# Minibinder variants against a bacterial heptose kinase

The target was bacterial D-glycero-beta-D-manno-heptose-7-phosphate kinase, possibly a single domain of it. The site lay mostly on beta strands, with a hydrophobic patch beside a run of charged residues. All structures and binding outcomes here were computed, and none was measured.

Target sequence: MERKSLKDILSFEEVKRIIKKFEKVKIGVIGDVMLDKYIWGQVKRISPEAPVPVVEILKEDYSLGGAGNVAKNIKSLGGNVVLCGCKGNDENGKILSELLEKWEIENYLFERDSYPTITKTRIIAKTQQLLRVDRERKLPFSDIKDVKRLIKEKFFSCDGFIISDYGKGFITGEIIKFLQKFAEKNKKIIVVDPKVEHFLFYKKVTCLTPNKYEASAGMYSKEVNSIGETIELGKKIIKKLKCENLMITLGKDGMVVFEKSGNGYHIPAVAKEVYDVTGAGDTVVSSLTLSLATGIDILSASIISNFAAGVVVGKLGTASLTREELKDIFKKNYKSQFIEIFKWKE

Starting minibinder, 92 residues: MKRKELPAKLNDDTPVGRLVIEVDDDGRVAVLFRELGDDREPVLVTLSPLELGAAMIAAEVDFEADEDETVSIGLGDAVYESLRASAAEARR

Predicted complex (target, then binder):
């Protein structure tokens, strides 16, 4: 693999121009919307003579999760967003809608009877998540004609689309196929945050962004444990699914990116301190799609998304980032970063 | 007495087994664990005070769920390693 200094690929002045263009981009997010609840606690001893610990709840708060967090990241980066998903007719559904209104996120959530709003309750103490309690009902969405109509009517003006698939029932094979054809016909980009159970449905998309578990399991392959093994797995995926680009995220090892043309890249992780990886994938897919929608190449867009993830993992909870934070982390780090370049086609 | 058996997974949703959370009438909590692929009975595990308190909070959420809702538990990395170690010791 050939090593190349990041500063020779993408300058800070270029990044500033790209980020400025986010405000003129509109992204349609279609996916599983969730409510993240955070219970922040600590141990409080009641008495030395009664050594039964009591968890004191310091605060509780809520955040947008799933496709909602993807939409929040786009909005926080200064982009324009339209969100499609579903929710329950319940208190958590009301909270979810209130959060979307607070963030001024245009949204079309199908309200489902006898369907709980998907929630993830995270119990955190001393910067550590102890447990997460997931509450859901996994029922396939049946009103697909209404989704198709909504996309044609309200999402036509979008510059690109994100499928945010968490395997919670809203995203089906029929919706995936429809969105890919709609985007292709209208010459729009489409980026997919995939789920193992639908992995082989995501054909001919602009970019697929699995983590290494999703990539391995989606291909019925054993886990990859090296960059070399990741490259071999990625070759199989891009050939099988015929996507224009593939990004396999590797946590602390960064990401590996494949172009259909035969170029490949390993982009090392940026963050030096990691507090919480929650929502890092949402930030990657959001910033990648925004960047691609400005008209830049996949390598530049992948570099920007890697820095965006670096900001978010340095925060507690389901975080998002601002354009200023993205500019700051890039400016501070890009001169010392390298990209490794390879060819995967003969 | 309230007792619930819940699927257990990592934060990336990788399944790892099942937790049994028992809350007696005095509010005392016991946690048992069975690792994925083990068909033996769950074993009582030792938890730190914070982990036990978190289990109490998780049990309250599950006891409020309707019968046709799915509730599952995501384990923090350190919690999972503690559970595995405790279960291995209990099975000796």
């Amino acid at each position: 693999m050939e090593r190349k200094s990041l500063k020779d690929i993408l300058s800070f002045e270029e990044v500033k121009r790209i980020i400025k263009k986010f405000e003129k981009v509109k992204i349609g997010v279609i996916g599983d919307v969730m409510l993240d609840k955070y219970i922040w606690g600590q141990v409080k001893r009641i008495s030395p003579e009664a050594p039964v610990p009591v968890v004191e709840i310091l605060k509780e708060d809520y955040s947008l999760g799933g496709a909602g967090n993807v939409a929040k990241n786009i909005k926080s980066l200064g982009g324009n967003v339209v969100l499609c998903g579903c929710k329950g007719n319940d208190e958590n559904g009301k909270i979810l809608s209130e959060l979307l209104e607070k963030w001024e996120i245009e949204n079309y959530l199908f309200e489902r009877d006898s369907y709980p709003t998907i929630t993830k309750t995270r119990i955190i103490a001393k910067t550590q998540q102890l447990l997460r309690v997931d509450r859901e009902r996994k029922l396939p969405f049946s009103d697909i004609k209404d989704v198709k109509r909504l996309i044609k009517e309200k999402f036509f003006s979008c510059d690109g689309f994100i499928i945010s698939d968490y395997g919670k029932g809203f995203i089906t094979g029929e919706i995936i196929k429809f969105l890919q054809k709609f985007a292709e016909k209208n010459k729009k980009i489409i980026v997919v945050d995939p789920k193992v159970e639908h992995f082989l449905f995501y054909k001919k998309v602009t970019c697929l962004t699995p983590n290494k578990y999703e990539a391995s399991a989606g291909m019925y392959s054993k886990e990859v444990n090296s960059i070399g093994e990741t490259i071999e797995l990625g070759k199989k995926i891009i050939k099988k699914l015929k996507c224009e680009n593939l990004m396999i995220t590797l946590g602390k090892d960064g990401m590996v990116v494949f172009e259909k043309s035969g170029n490949g890249y390993h982009i090392p992780a940026v963050a030096k301190e990691v507090y919480d990886v929650t929502g890092a994938g949402d930030t990657v897919v959001s910033s990648l799609t925004l960047s691609l929608a400005t008209g830049i190449d996949i390598l530049s867009a992948s570099i920007i998304s890697n820095f965006a993830a670096g900001v978010v993992v340095g925060k507690l909870g389901t975080a998002s980032l601002t354009r200023e934070e993205l500019k700051d982390i890039f400016k501070k780090n890009y001169k010392s970063q390298f990209i490794e370049i390879f060819k995967w086609k003969e | 007495m309230k007792r619930k058996e819940l699927p257990a997974k990592l934060n990336d949703d990788t399944p790892v087994g099942r937790l049994v959370i028992e809350v007696d009438d005095d509010g005392r909590v016991a946690v048992l664990f069975r690792e994925l692929g083990d068909d033996r009975e769950p074993v009582l595990v030792t938890l730190s005070p914070l982990e036990l308190g978190a289990a109490m909070i998780a049990a309250e959420v599950d006891f409020e769920a309707d019968e046709d809702e799915t509730v599952s538990i995501g384990l923090g990395d350190a919690v999972y390693e503690s559970l595995r170690a405790s279960a291995a010791e209990a099975r000796r």

In the starting model, binder strand 4 paired with the target backbone at Arg132, Asp134 and Glu136, while binder helix 1 lay across target Ile123, Leu130 and Leu131. Each candidate was made by editing the reference, the best binder so far, and was compared with it.

## Candidate 1

With Lys9→Phe, Pro49→Glu and Ser72→Glu, the modelled interface deteriorated. In binder strand 1, Lys9 had formed a salt bridge with target Asp134, whereas phenylalanine found no lasting partner. Position 49, in helix 1, moved from target Val43 to Leu130 as the pose shifted. Binder Glu72 kept its backbone hydrogen bond but brought negative charge near target Asp134 and Glu136. Any of these changes could have contributed.

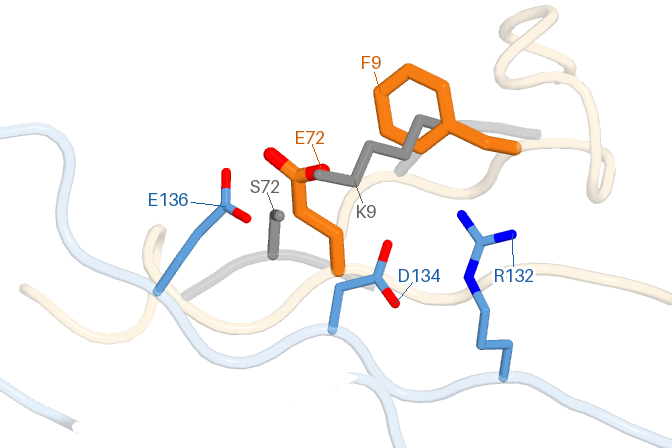
Ser72→Glu and Lys9→Phe, with old side chains in gray, new ones in orange, and target Arg132, Asp134 and Glu136 in blue. The close-ups each come from a single predicted structure, whose polar contacts are dashed; only those that persist from model to model count as bonds in the text.

## Candidate 2

Asp68→Ser, Glu69→Lys and Val71→Ala made the modelled interface deteriorate sharply, leaving no reliable placement. In the reference, binder loop residues Asp68 and Glu69 formed salt bridges with target Arg137 and Arg135, respectively, while Val71 in strand 4 made little contact. Removing one negative charge and reversing the other probably spoiled the match with those arginines.

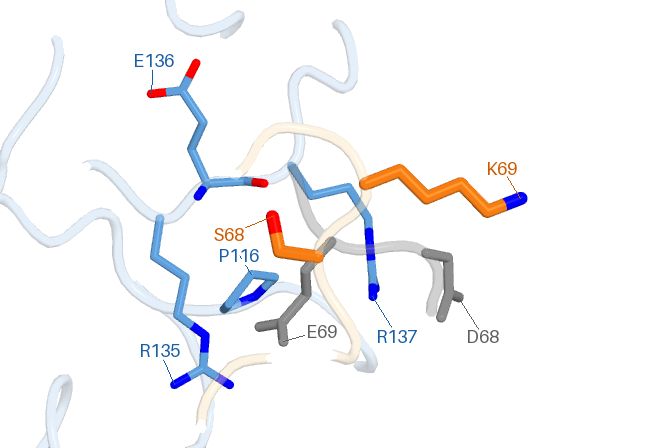
Glu69→Lys and Asp68→Ser overlaid on the reference pose, with target Pro116, Arg135, Glu136 and Arg137.

## Candidate 3

Asn11→Ala and Ala54→Glu brought a large deterioration in the modelled interface, and the pose became uncertain. Binder loop residue Asn11 had hydrogen-bonded to target Gln129, which an alanine side chain cannot do. Ala54 in helix 1 had nestled against target Ile123, Leu130 and Leu131, where a larger side chain may not have fitted.

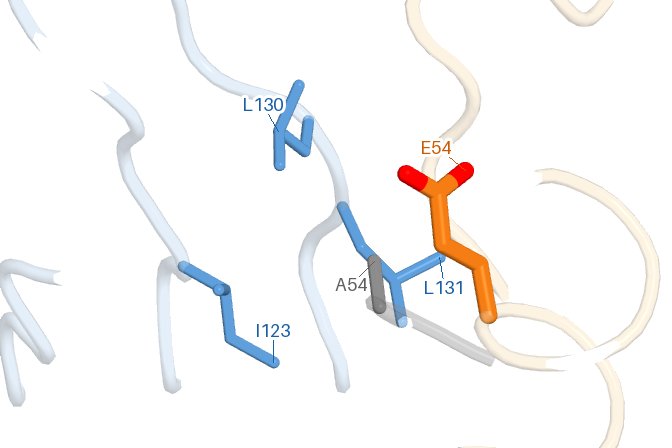
Ala54→Glu beside target Ile123, Leu130 and Leu131.

## Candidate 4

After Glu69→Leu, Ser72→Glu and Ile73→Val, the modelled interface deteriorated greatly. No trustworthy pose remained, so only the old contacts offered clues. Leucine could not replace the salt bridge from binder Glu69 to target Arg135, and shortening binder Ile73 may have loosened its packing against target Val133.

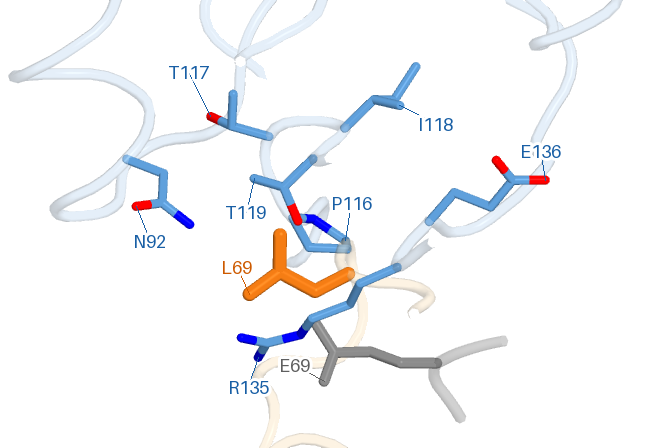
Glu69→Leu overlaid on the reference pose, near target Pro116, Arg135 and Glu136.

## Candidate 5

Lys9→Leu, Thr14→Lys and Gly53→Tyr caused the modelled interface to deteriorate severely, and the binder could not be placed with confidence. Leucine removed the charge that had paired with target Asp134. Binder Thr14 had only grazed target Tyr213, as had binder Gly53 with target Val55. A tyrosine ring on that face of helix 1 might have crowded the target.

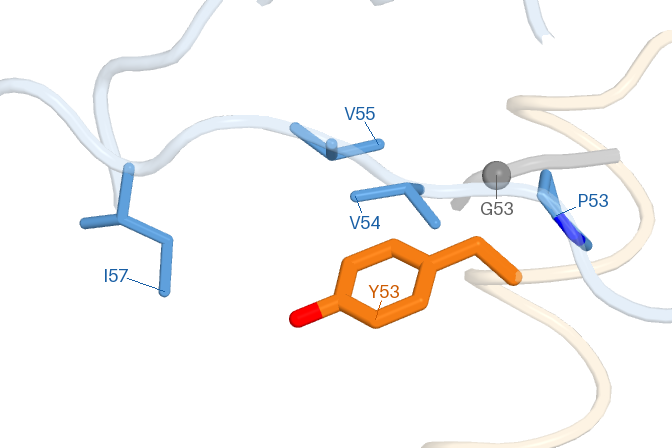
Gly53→Tyr with target Pro53, Val54, Val55 and Ile57.

## Candidate 6

With Val71→Arg and Ser72→Lys, both in binder strand 4, the modelled interface deteriorated markedly and lacked a dependable pose. Ser72 had paired with target Asp134 through the backbone. Although target Asp134 and Glu136 might seem to invite positive charge, two long side chains may have disturbed the strand pairing.

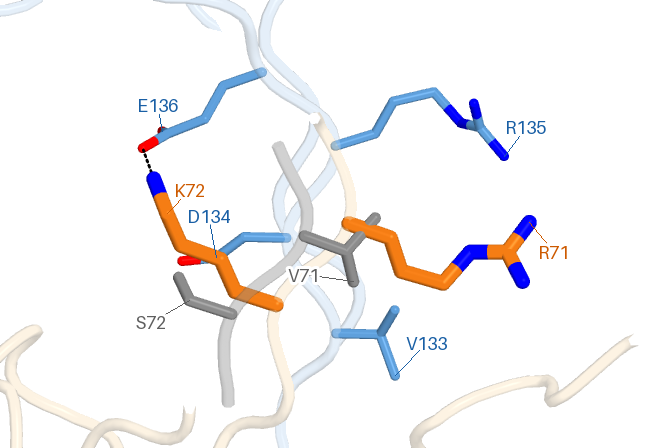
Ser72→Lys and Val71→Arg alongside target Val133, Asp134, Arg135 and Glu136.

## Candidate 7

Glu51→Phe and Gly74→Glu produced a steep deterioration of the modelled interface, with no credible placement. Glu51 in helix 1 had merely brushed target Leu130, but Gly74 in strand 4 had shared a backbone hydrogen bond with target Arg132. That close approach may have depended on glycine's lack of a side chain.

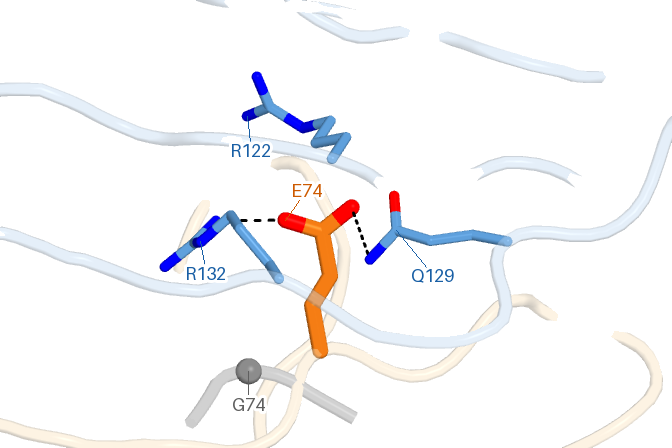
Gly74→Glu with target Arg122, Gln129 and Arg132.

## Candidate 8

This candidate carried Leu50→Lys and Glu69→Ile, and its modelled interface deteriorated badly, leaving the pose unresolved. Binder Leu50 had rested against target Gln42, Val43 and Ala125. The edits put a charge on that largely nonpolar surface and removed one facing target Arg135. Either mismatch could have mattered.

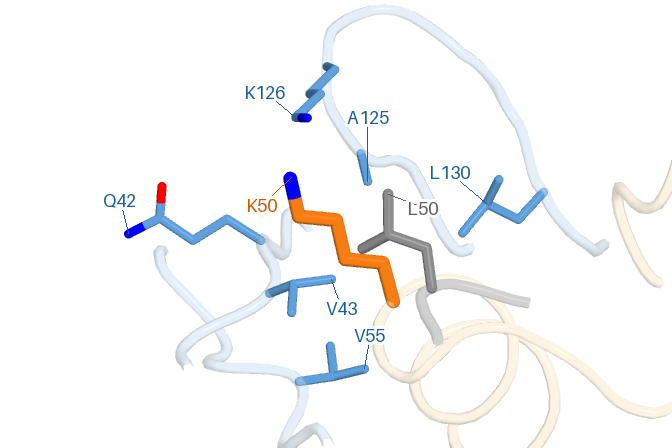
Leu50→Lys overlaid on the reference pose, among target Gln42, Val43, Ala125 and Lys126.

## Candidate 9

Under Ser72→Arg and Leu75→Tyr, the modelled interface deteriorated sharply and no convincing pose emerged. Binder Leu75 had made only glancing contact with target Leu130 and Leu131. Both edits added bulk to strand 4, possibly hindering its backbone pairing.

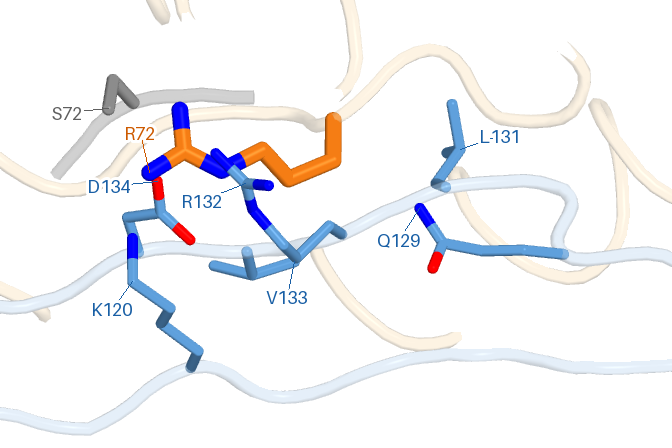
Ser72→Arg overlaid on the reference pose, near target Lys120, Arg132 and Asp134.

## Candidate 10

Asn11→Ser and Thr14→Phe, in one binder loop, led to a large deterioration of the modelled interface and an uncertain placement. Serine may have been too short to reach target Gln129 as asparagine had. Alternatively, phenylalanine may have been too bulky beside target Tyr213.

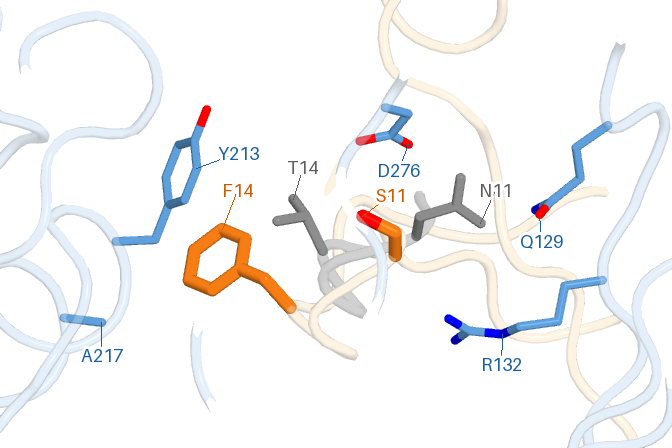
Asn11→Ser and Thr14→Phe with target Gln129, Arg132 and Tyr213.

## Candidate 11

With Ala54→Met and Thr70→Leu, the modelled interface deteriorated greatly, and the pose was unreliable. Methionine suited the hydrophobic patch chemically, so this result and candidate 3 together suggested a size limit at binder position 54. Neither isolated that position, however, and replacing Thr70 could also have upset the contact between strand 4 and target Glu136.

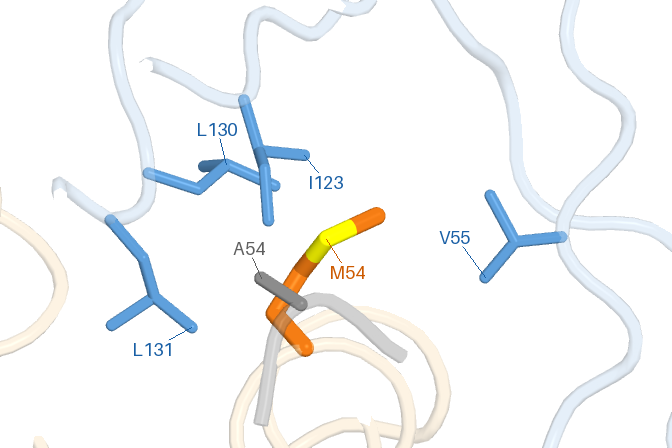
Ala54→Met among target Val55, Ile123, Leu130 and Leu131.

## Candidate 12

With Ala55→Phe and Val79→Ile, the modelled interface improved greatly. Ala55 in helix 1 had scarcely reached target Leu131, whereas phenylalanine packed against it. In helix 2, isoleucine kept valine's contact with target Leu130 and extended to Leu131. Fuller burial of this leucine pair was a likely explanation, though the two contributions could not be separated.

Elsewhere, binder Lys9 gained a salt bridge with target Glu136, and binder Asp13 lost one with target Lys195. Both edits were carried into the new reference.

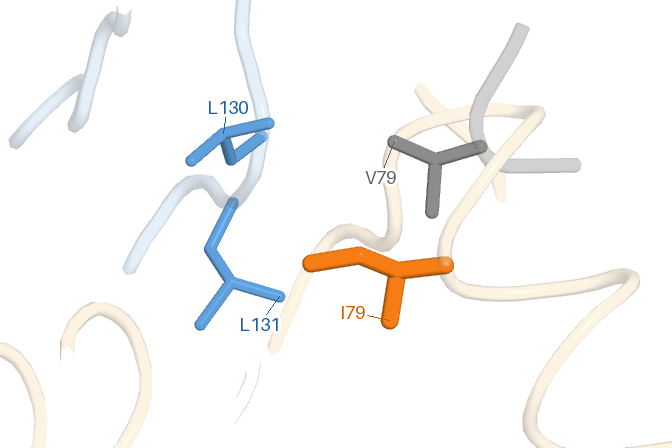
Val79→Ile beside target Leu130 and Leu131.

## Candidate 13

After Asp62→Val, Thr70→Glu and Gly76→Ser, the modelled interface improved. Position 62 in helix 1 stayed against target Val133 but gave up its salt bridge with target Arg135, which gained binder Glu64 as a partner. In a binder loop, Ser76 retained the backbone hydrogen bond to target Leu130 and added packing there.

Binder Glu70 still paired with target Glu136, despite their like charges, but lost threonine's contacts with target Pro116, Arg135 and Arg137. The bridge from binder Lys9 to target Glu136 also disappeared. A nonpolar neighbour for target Val133 and closer packing on Leu130 may have outweighed these losses. All three edits entered the reference.

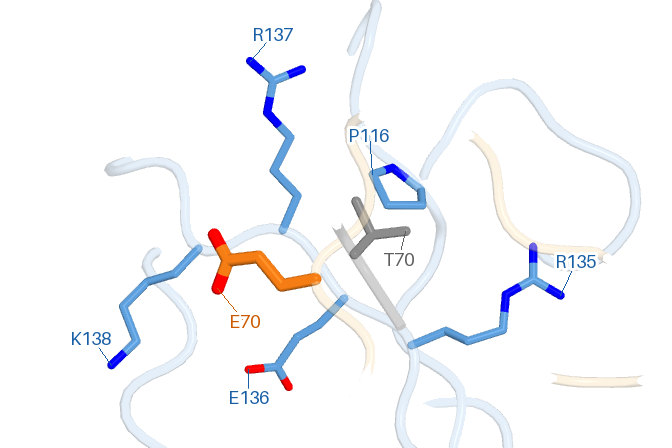
Thr70→Glu with target Pro116, Arg135, Glu136 and Arg137.

## Candidate 14

Pro49→Val, Ala58→Val and Ser72→Val made the modelled interface deteriorate sharply. In helix 1, Val49 kept contact with target Pro53 and added Val43, while Val58 packed against target Leu131 and Val133, which alanine had only skimmed. Binder Val72 preserved its backbone pairing. However, binder Lys9 lost its salt bridge with target Asp134, and binder Val61 left target Thr121. These mixed changes did not explain so large a decline.

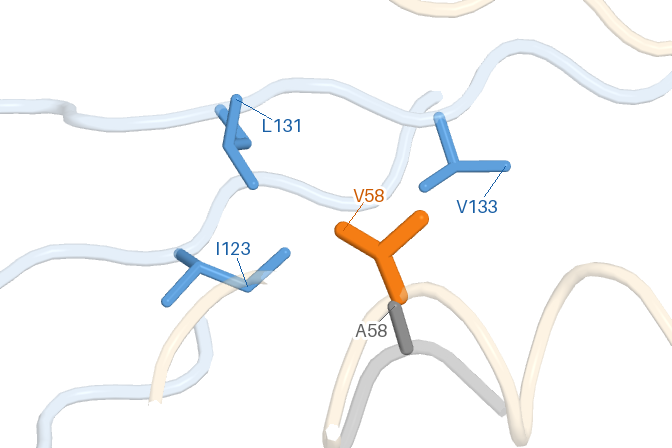
Ala58→Val with target Ile123, Leu131 and Val133.

## Candidate 15

Lys9→Gln and Phe55→Tyr left the modelled interface essentially unchanged. Glutamine replaced the salt bridge to target Asp134 with a hydrogen bond and removed a positive charge near target Arg132, perhaps an even trade. Tyrosine lay against target Leu131 as phenylalanine had, although binder Ile73 and Ile79 lost contact with target Val133 and Leu131, respectively. Neither edit was kept.

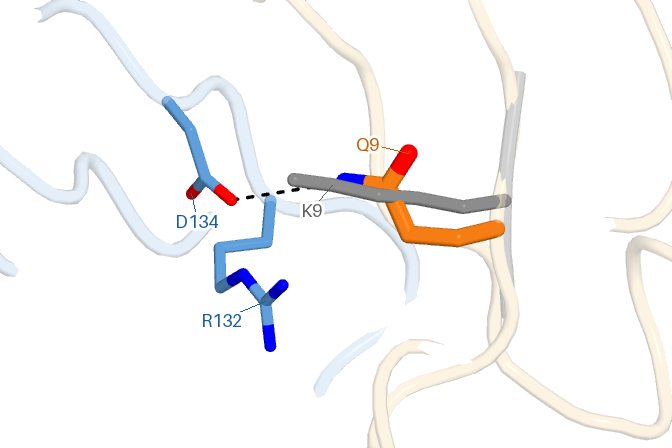
Lys9→Gln beside target Arg132 and Asp134.

## Candidate 16

With Leu52→Val and Ser72→Asp, the modelled interface deteriorated. In helix 1, Val52 reached target Pro53, where leucine had made no consistent contact. Binder Asp72 kept the backbone bond to target Asp134, but its neighbours lost packing: Glu70 against target Glu136, and Ile73 against target Leu131 and Val133. Strand 4 may therefore have sat less snugly, and the reference stayed as it was.

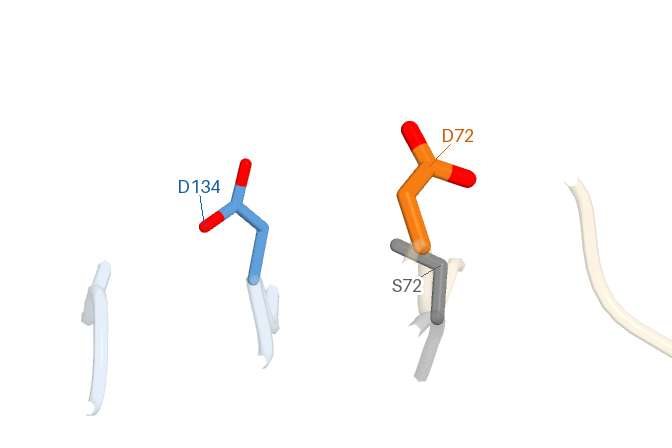
Ser72→Asp opposite target Asp134.

## The final design and what the predictions favored

Candidate 13 was the best overall, carrying Ala55→Phe, Asp62→Val, Thr70→Glu, Gly76→Ser and Val79→Ile. Its interface was confidently predicted and greatly improved over the starting model.

Final sequence: MKRKELPAKLNDDTPVGRLVIEVDDDGRVAVLFRELGDDREPVLVTLSPLELGAFMIAAEVVFEADEDEEVSIGLSDAIYESLRASAAEARR

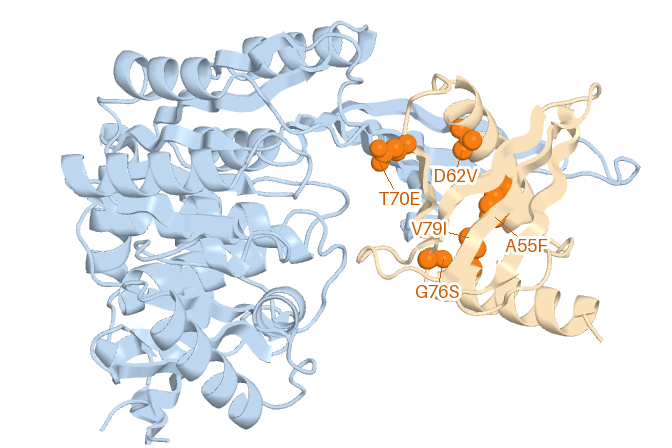
The final complex, with the target in pale blue, the binder in pale orange and side chains that differ from the start as orange spheres.

Because edits always came in groups, preferences at single positions remained inferences. The predictions favored a binder that paired its backbone at positions 70, 72, 74 and 76 with target Glu136, Asp134, Arg132 and Leu130, and covered the adjoining hydrophobic patch. Binder Leu50, Ala54, Ile73, Ile79 and an aromatic ring at 55 surrounded target Leu130 and Leu131. Binder Ile57, Val61 and Val62 extended that nonpolar cover toward target Ile39, Ile123 and Val133.

Around this core, the models favored complementary polar groups: acidic binder residues at 64, 68 and 69 for target Arg135 and Arg137, binder Asp13 for target Arg132, binder Asn11 for target Gln129, and lysine or glutamine at 9 for target Asp134.

The predictions argued against adding bulk at binder Gly53, Ala54 or Gly74, putting charge at Leu50, or removing it from Glu69. Every candidate that replaced binder Ser72 also fared worse, whether the substitute was acidic, basic or nonpolar, so a small, neutral, polar side chain remained the favored choice in the middle of the paired strand.